Designing a minibinder against a bacterial DUF6950 domain-containing protein

How can a small helical protein cover greasy side chains without stranding the polar groups between them? That is the problem posed by this site on a bacterial DUF6950 domain-containing protein, where phenylalanine, leucine and isoleucine lie among backbone hydrogen-bonding groups and charges of both signs. All structures and binding effects described here are computed, with none measured.

Target sequence: MLKILPRLPDWDRRLARVTEKHLRLPGEWGVSDCLMTAMDAVEAVTGFDPAAKVRGTYSTEQGAAKLLRRRKAETVEEMLAKLFPTLPSAFSALRGDLVVVERNGVLSAGYVCEYEVAVKTETGLAFVGITEIRSAYQVGAR

Starting binder: MDRELERLIEGMPPDVRKDFLRFLERRGRRLTREEFRRHFTRLMRRNGFTDPENIERNARVAFDGVRREAA

Here is the predicted structure of the unmutated complex.
């Protein structure tokens, strides 16, 4: 489990910039996929990039799956649960926290933003309702 | 029941869910948006949820669902 860091004083402005950056940015494995985008949000909120050593080291869906397996995880949900404190319910998720949603039968990482939940897609970001949150994870100290 | 409202209720902690269902039964479906928000905020705070954005977001989802049921 990662060390729980305090949130930066301007975490909300920094998070908004991550959302703006990805809004129309095409999805790219290892750069701007759903996991890398979620880690951008973590870095915005805390100042620490949990993906610093793996960002840019893969370029395919198979490469992403291999990364998960090296971390002893079958899914992004398992990996997030190993790295971040799991919230007791999706009802507890705050802006800047990480979430997992199921889209088209696939588990995707996302984060809570001012437009509810942001999830990276091939063409930018999708925004889905907070009732779609399957699991949620604490980002930064409360 | 409205699907979004049902999902929200299902995701609530047990104590919050109990209080919220009782609130809906007694008067919650008859309130204006502002009255609903005030009562929902009090309910949330009583149950230990104090973040204004979290409260506002959940209140909006709840109220919109209640109104969709009434339509």
């Amino acid at each position: 489990m990662l060390k729980i860091l305090p949130r930066l004083p301007d975490w909300d402005r920094r998070l908004a910039r991550v959302t703006e950056k990805h809004l129309r940015l095409p999805g790219e494995w290892g750069v701007s996929d759903c996991l890398m985008t979620a880690m951008d949000a973590v870095e915005a909120v805390t100042g620490f990039d949990p993906a610093a050593k793996v960002r840019g080291t893969y370029s395919t869906e198979q490469g992403a799956a291999k990364l998960l397996r090296r971390r002893k995880a079958e899914t992004v949900e398992e990996m997030l649960a190993k790295l971040f404190p799991t919230l007791p319910s999706a009802f507890s998720a705050l802006r800047g926290d990480l979430v997992v949603v199921e889209r088209n039968g696939v588990l995707s990482a996302g984060y809570v933003c001012e437009y509810e939940v942001a999830v990276k897609t091939e063409t930018g970001l999708a925004f889905v309702g907070i009732t779609e949150i399957r699991s949620a994870y604490q980002v930064g100290a409360r | 029941m409205d699907r979004e409202l049902e999902r929200l209720i299902e995701g609530m902690p047990p104590d919050v869910r109990k209080d919220f269902l009782r609130f809906l039964e007694r008067r919650g479906r008859r309130l204006t948006r502002e009255e609903f928000r005030r009562h929902f905020t009090r309910l949330m705070r009583r149950n230990g949820f104090t973040d204004p954005e979290n409260i506002e977001r959940n209140a909006r989802v709840a109220f919109d669902g209640v109104r969709r049921e009434a339509a």

The binder has 71 residues, so any residue numbered higher belongs to the target. In the starting model, binder helix 1 lies by target T131 and E132, helix 4 runs past L94, R95, E116 and I130, and several parts of the binder meet around F91. Each candidate is made from the best design so far, called the incumbent, and compared with it.

1. What does E4→D, in helix 1, do to the starting design? The candidate is superior by the score and becomes the incumbent. E4 hydrogen-bonds to target T131 while lying near the like charge of E132. D4 does the same and also packs against T131. Elsewhere, binder R3 gains a salt bridge to E132 and F49 loses contact with S92. The shorter side chain may fit more snugly, although the charge repulsion remains.

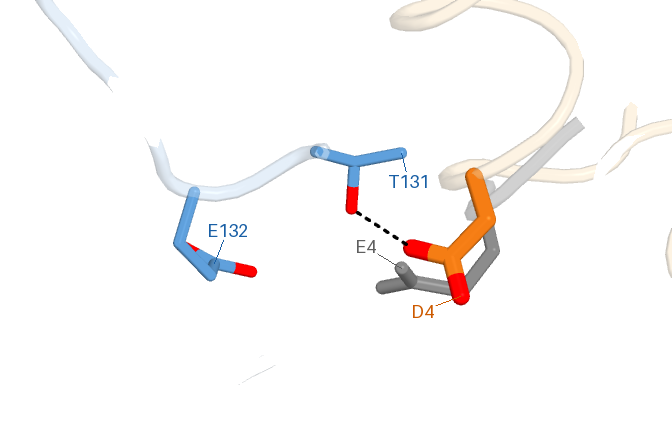
E4→D beside target T131 and E132, with the old side chain gray, the new one orange and target residues blue. Only one of the repeated predictions is pictured each time, with dashes for its possible hydrogen bonds; the discussion ignores those that don't recur across predictions.

2. How does D4→A/E53→R, spanning helices 1 and 4, fare? It is far inferior, and no reliable binding pose emerges. Alanine cannot make D4's hydrogen bond to T131, and arginine reverses the charge of a residue that forms a salt bridge with target R95. Repulsion there is plausible, but this pair cannot separate the two effects.

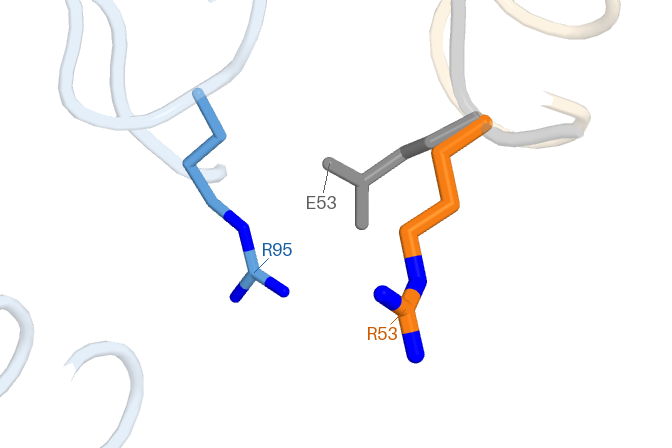
E53→R near target R95, with the variant laid onto the earlier design's pose.

3. What about D4→A alone? By the score it is inferior, so D4 stays. A4 only grazes T131, losing the hydrogen bond and close packing, and the R3 salt bridge to E132 disappears. The complex still has a pose, which suggests that E53→R, alone or in combination, contributes to the previous candidate's larger loss.

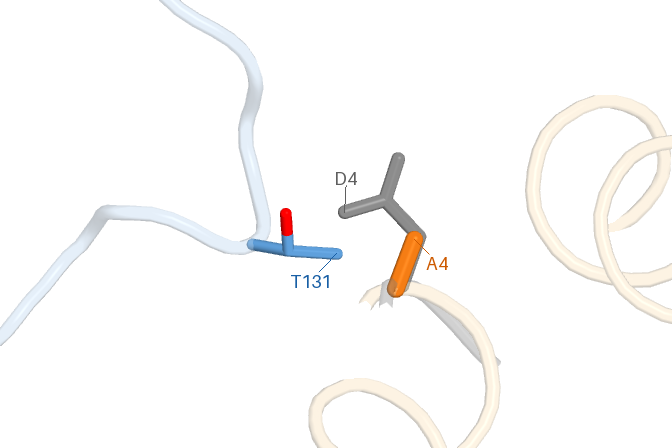
D4→A beside target T131.

4. Where does L8→A/N54→L, in helices 1 and 4, leave the design? The score puts it far below the incumbent, and its placement on the target is uncertain. L8 rests against target F91, while N54 touches L94 and hydrogen-bonds to the backbone of F91 and A93. Alanine offers less hydrophobic surface, and a leucine side chain cannot hydrogen-bond. Either change could be responsible.

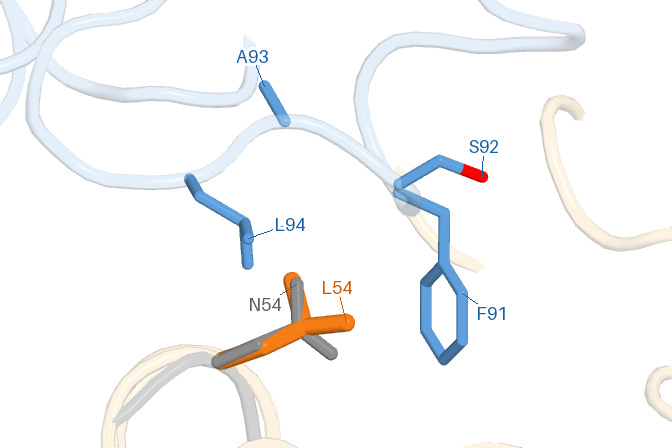
N54→L with target F91, S92, A93 and L94, overlaid on the earlier design's pose.

5. What follows from L8→Q/P13→W, in helix 1 and the loop after it? This candidate is far inferior by the score, with no dependable model of the complex. Both original residues pack against F91. Glutamine brings a polar amide to that nonpolar contact, while tryptophan adds bulk and removes proline's restraint on the loop. The cluster around F91 probably suffers, though neither edit is isolated.

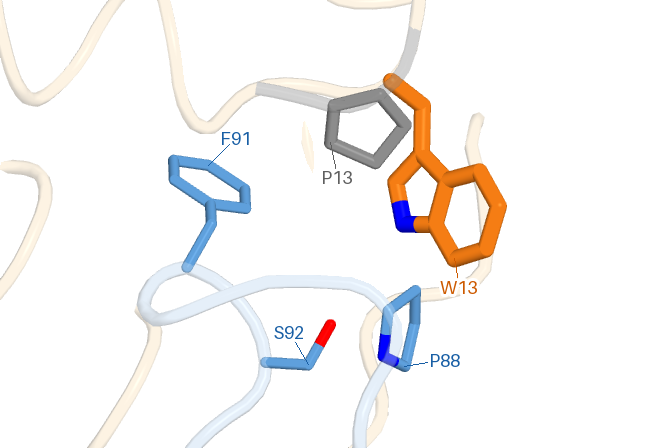
P13→W near target P88, F91 and S92, placed on the earlier design's pose.

6. What is the effect of V61→A in helix 4? The result is far inferior, and the binder no longer docks convincingly. V61 presses against target I130, one branched hydrocarbon against another. Removing two methyl groups likely leaves a gap. Alanine generally suits helices, so lost packing is a likelier cause than a weakened helix.

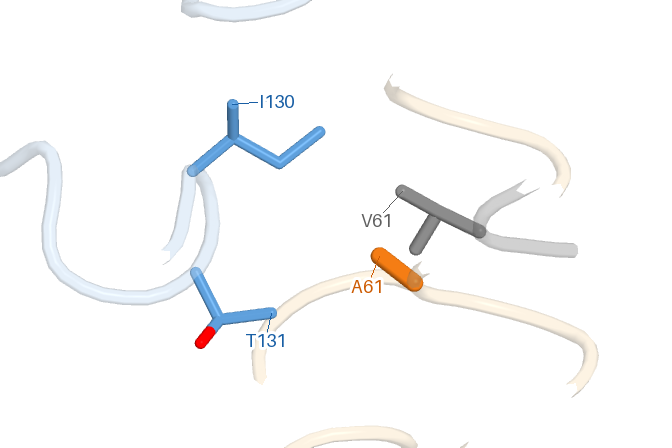
V61→A beside target I130 and T131.

7. How does E53→D/N54→Q, at neighboring positions in helix 4, compare? It is superior by the score, and both edits carry forward. D53 keeps the packing and salt bridge with R95. Q54 still touches L94, but its backbone partners on the target are F91 and S92, where N54 had F91 and A93. Meanwhile, R3 loses its salt bridge, and D4 loses both its hydrogen bond and its closeness to E132. Keeping the chemistry while adjusting reach may improve the fit, but neither edit can take sole credit.

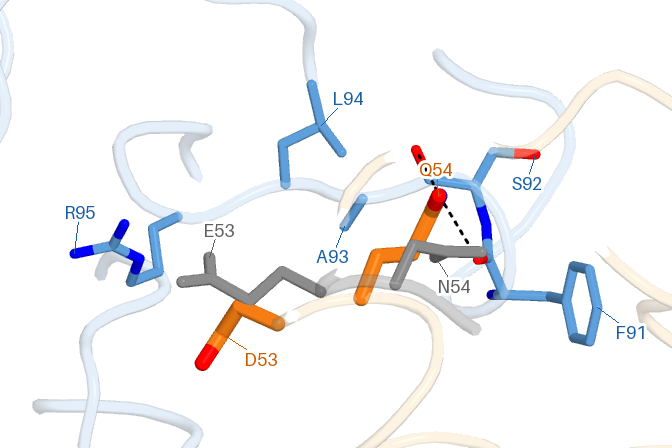
E53→D/N54→Q along target F91, S92, A93, L94 and R95.

8. What happens with R7→V in helix 1? The candidate proves far inferior and lacks a trustworthy pose. In the incumbent, R7 hydrogen-bonds to the backbone of target T131. Valine has neither the length nor the donor groups to do that, and it is less suited to a helix. The loss probably removes a tether for helix 1.

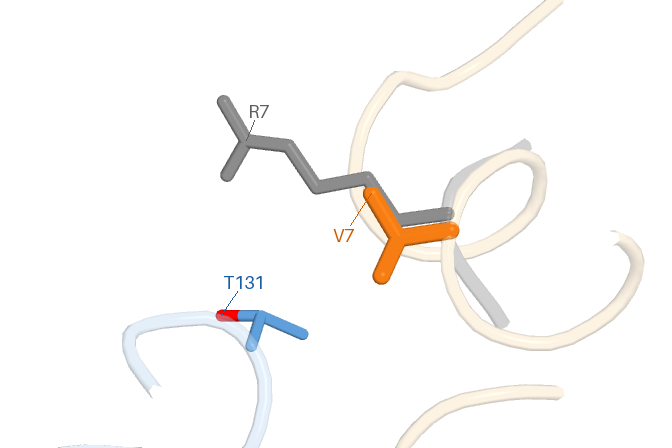
R7→V near target T131, superimposed on the earlier design's pose.

9. What does the score make of Q54→K/N58→D, both in helix 4? It rates the pair far inferior, and the binding position is unresolved. Q54 hydrogen-bonds to the backbone of F91 and S92, while N58 both packs against F91 and bonds to its backbone. These edits replace neutral amides with charges that are costly to shield from water, and aspartate cannot donate a hydrogen bond. Their separate shares of the loss are unknown.

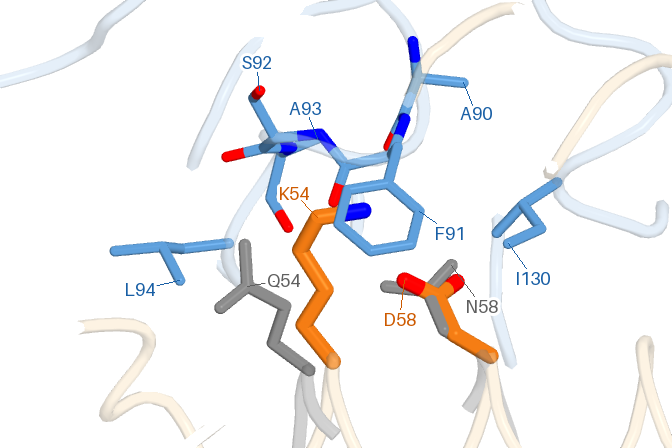
Q54→K/N58→D near target F91, S92, A93 and L94, shown on the earlier design's pose.

10. How does R57→Q, in helix 4, turn out? By the score it is far inferior, and no credible pose is found. R57 lies against target E116 and I130 and hydrogen-bonds to the backbone of A93. Glutamine can also donate hydrogen bonds, but it is shorter and uncharged. The position seems to need arginine's reach, and perhaps its positive charge near E116.

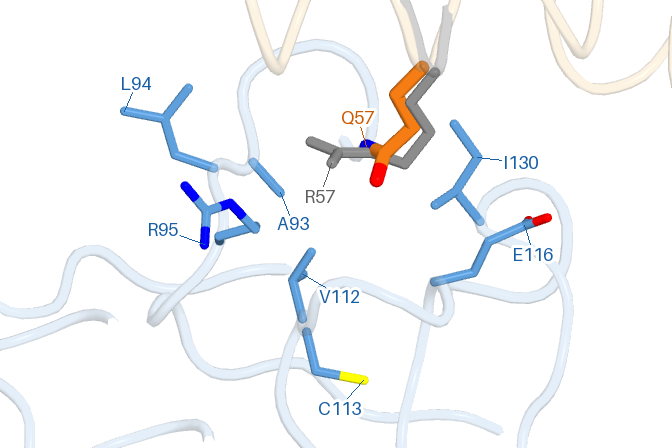
R57→Q with target residues including A93, E116 and I130.

11. What comes of N47→H in helix 3? This candidate is superior by the score and takes over as the incumbent. Neither asparagine nor histidine makes a lasting contact with the target, so the contacts do not explain the gain. An effect within the binder, near the F91-contacting residues M44 and F49, is possible but conjectural.

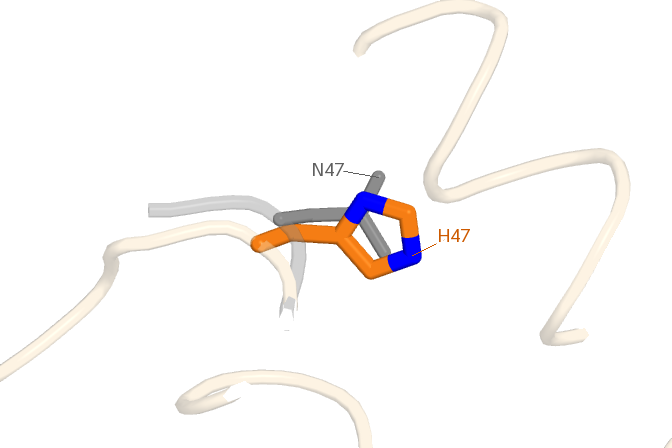
N47→H, with no target residue close enough to be drawn.

12. How does G11→A, at the end of helix 1, perform? It is inferior by the score, and glycine stays. The binder's backbone hydrogen bond to target S89 survives. V61 loses contact with T131, while R3 regains its salt bridge and D4 regains its hydrogen bond along with its closeness to E132. These mixed changes give no clear reason for the decline.

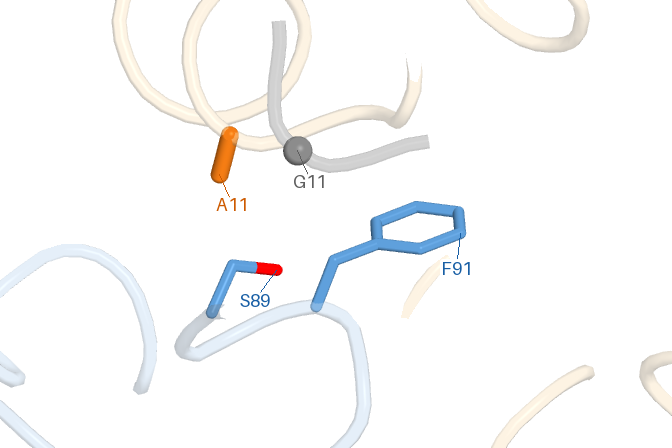
G11→A beside target S89 and F91.

13. And G11→W at the same position? The score is about level, so the incumbent remains. W11 keeps the backbone bond to S89 and adds packing against S89, A90, I130 and T131. Binder D4 and R7 gain interactions with T131 and V16 meets F91, while V61 again loses T131. Since tryptophan fits, simple crowding is unlikely to explain the alanine result. The new packing may only offset a cost of replacing glycine.

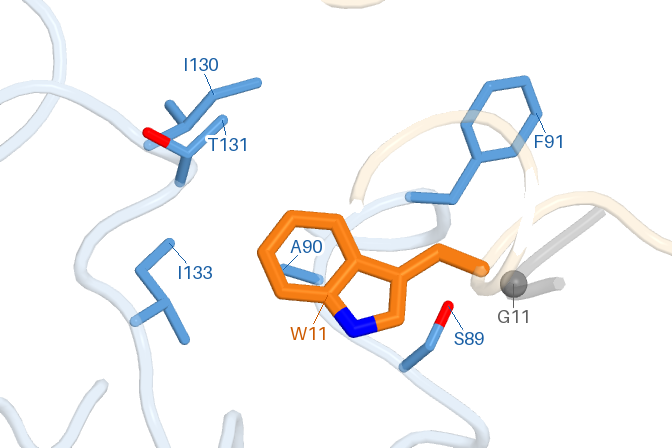
G11→W with target residues including S89, A90, I130 and T131.

14. What does R27→E, in a binder loop, bring? It is roughly equal to the incumbent by the score and is not kept. Neither residue has a persistent contact with the target. This charge reversal presumably matters little because it lies away from the interface.

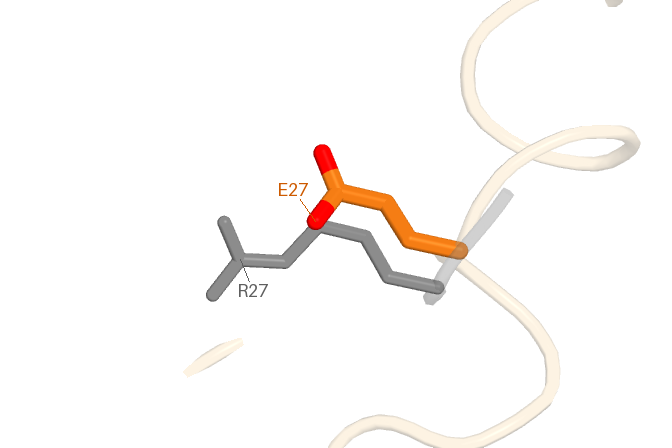
R27→E, with no target residue near enough to appear.

15. Where does H39→Q, in helix 3, stand? The score is essentially unchanged, and H39 is retained. Neither side chain engages the target consistently, so exchanging one polar group for another here probably leaves the binding surface as it was.

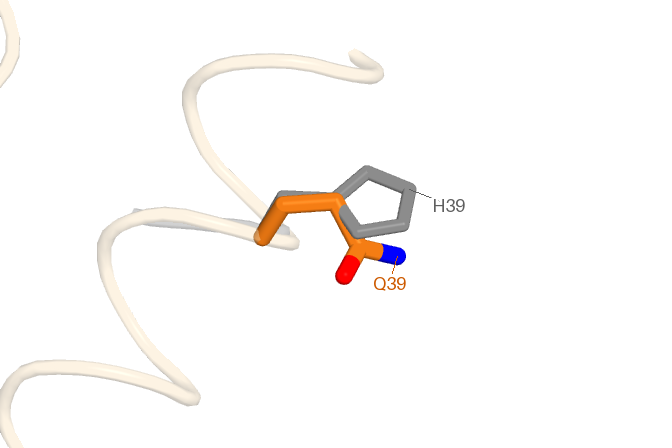
H39→Q, with no target residue within drawing range.

16. What results from Q54→Y in helix 4? The candidate is far inferior by the score. Y54 keeps the backbone bond to F91 and the contact with L94, and it adds packing against F91, but the bond to S92 is gone. Binder N58 also loses its hydrogen bond to F91, and D53 no longer packs against R95. The rigid ring appears to disturb a polar network that is worth more than the extra packing.

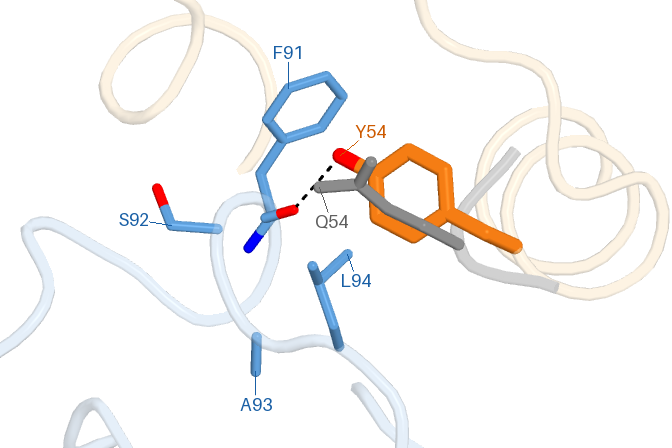
Q54→Y beside target F91, S92, A93 and L94.

17. How does R57→L, also in helix 4, measure up? The score marks it far inferior. L57 retains the contact with I130 but loses E116 and the bond to A93. Around it, Q54 loses its bond to S92, N58 its bond to F91, and V61 its contact with T131. Restored polar interactions at R3 and D4 do not compensate. As neither glutamine nor leucine substitutes, arginine probably serves by combining a long nonpolar stem with a charged, hydrogen-bonding tip.

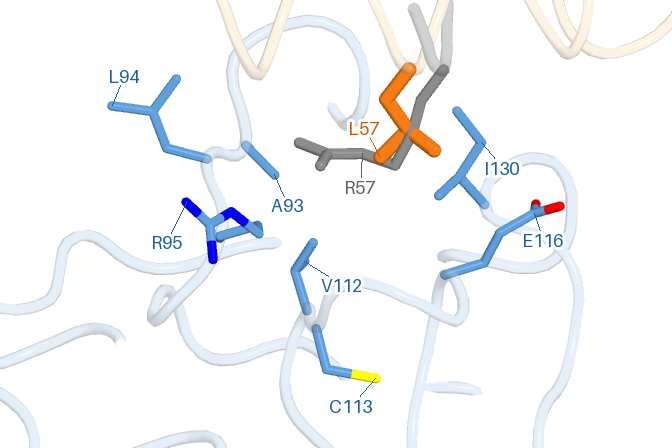
R57→L with target residues including A93, E116 and I130.

18. What is the outcome of P13→L/Q54→N, in the loop after helix 1 and in helix 4? The pair is far inferior, leaving no well-defined pose. P13 packs against F91, and Q54 bonds to the backbone of F91 and S92. Earlier incumbents dock with N54, which casts suspicion on the loss of proline. However, those designs have E53, and P13 is never changed alone, so the cause remains open.

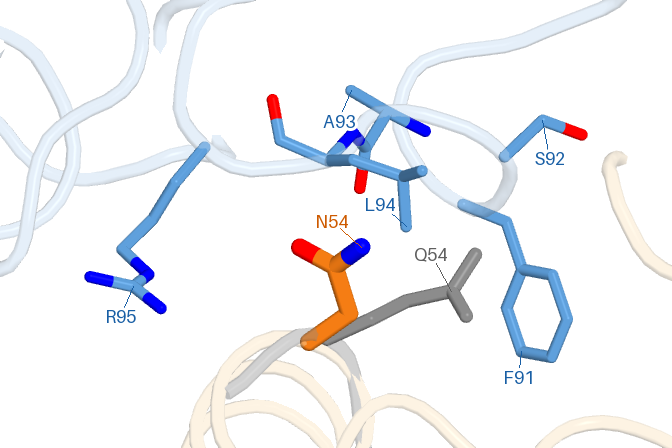
Q54→N near target F91, S92, A93, L94 and R95, set onto the earlier design's pose.

The best design overall is candidate 11, carrying E4→D/N47→H/E53→D/N54→Q. It is far superior to the start by the score, and its interface is predicted with confidence.

Final binder: MDRDLERLIEGMPPDVRKDFLRFLERRGRRLTREEFRRHFTRLMRRHGFTDPDQIERNARVAFDGVRREAA

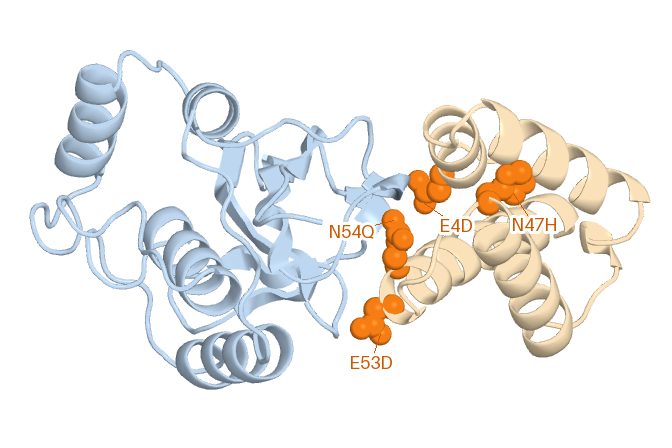
The final complex, with the target pale blue, the binder pale orange and side chains that differ from the start as orange spheres.

What does this target want from a binder? The predictions favor a nonpolar cradle for target F91, supplied by binder L8, M12, P13, M44 and F49, although the edits to L8 and P13 all come in pairs. They also favor a branched hydrophobic side chain at 61, against I130 and T131.

Beside that packing, the models favor side chains that hydrogen-bond to the target's backbone: neutral amides at 54 and 58 for F91 and S92, arginine at 57 for A93, and arginine at 7 for T131 and I133. The single edits give the firmest evidence, supporting R7, Q54, R57 and V61. An acid at 53 complements target R95, and binder R60 pairs with E116, though R60 is untested. Aspartate is preferred at 4, and histidine at 47 helps for reasons the contacts do not reveal.

The predictions argue against trimming 4 or 61 to alanine, shortening either backbone-binding arginine, and putting tyrosine at 54 or alanine at 11. Paired edits also suggest caution with a positive charge at 53, charges at 54 and 58, and replacement of P13. Added contact alone does not improve predicted binding here, and the favored designs keep both the hydrophobic packing and the backbone hydrogen bonds around it.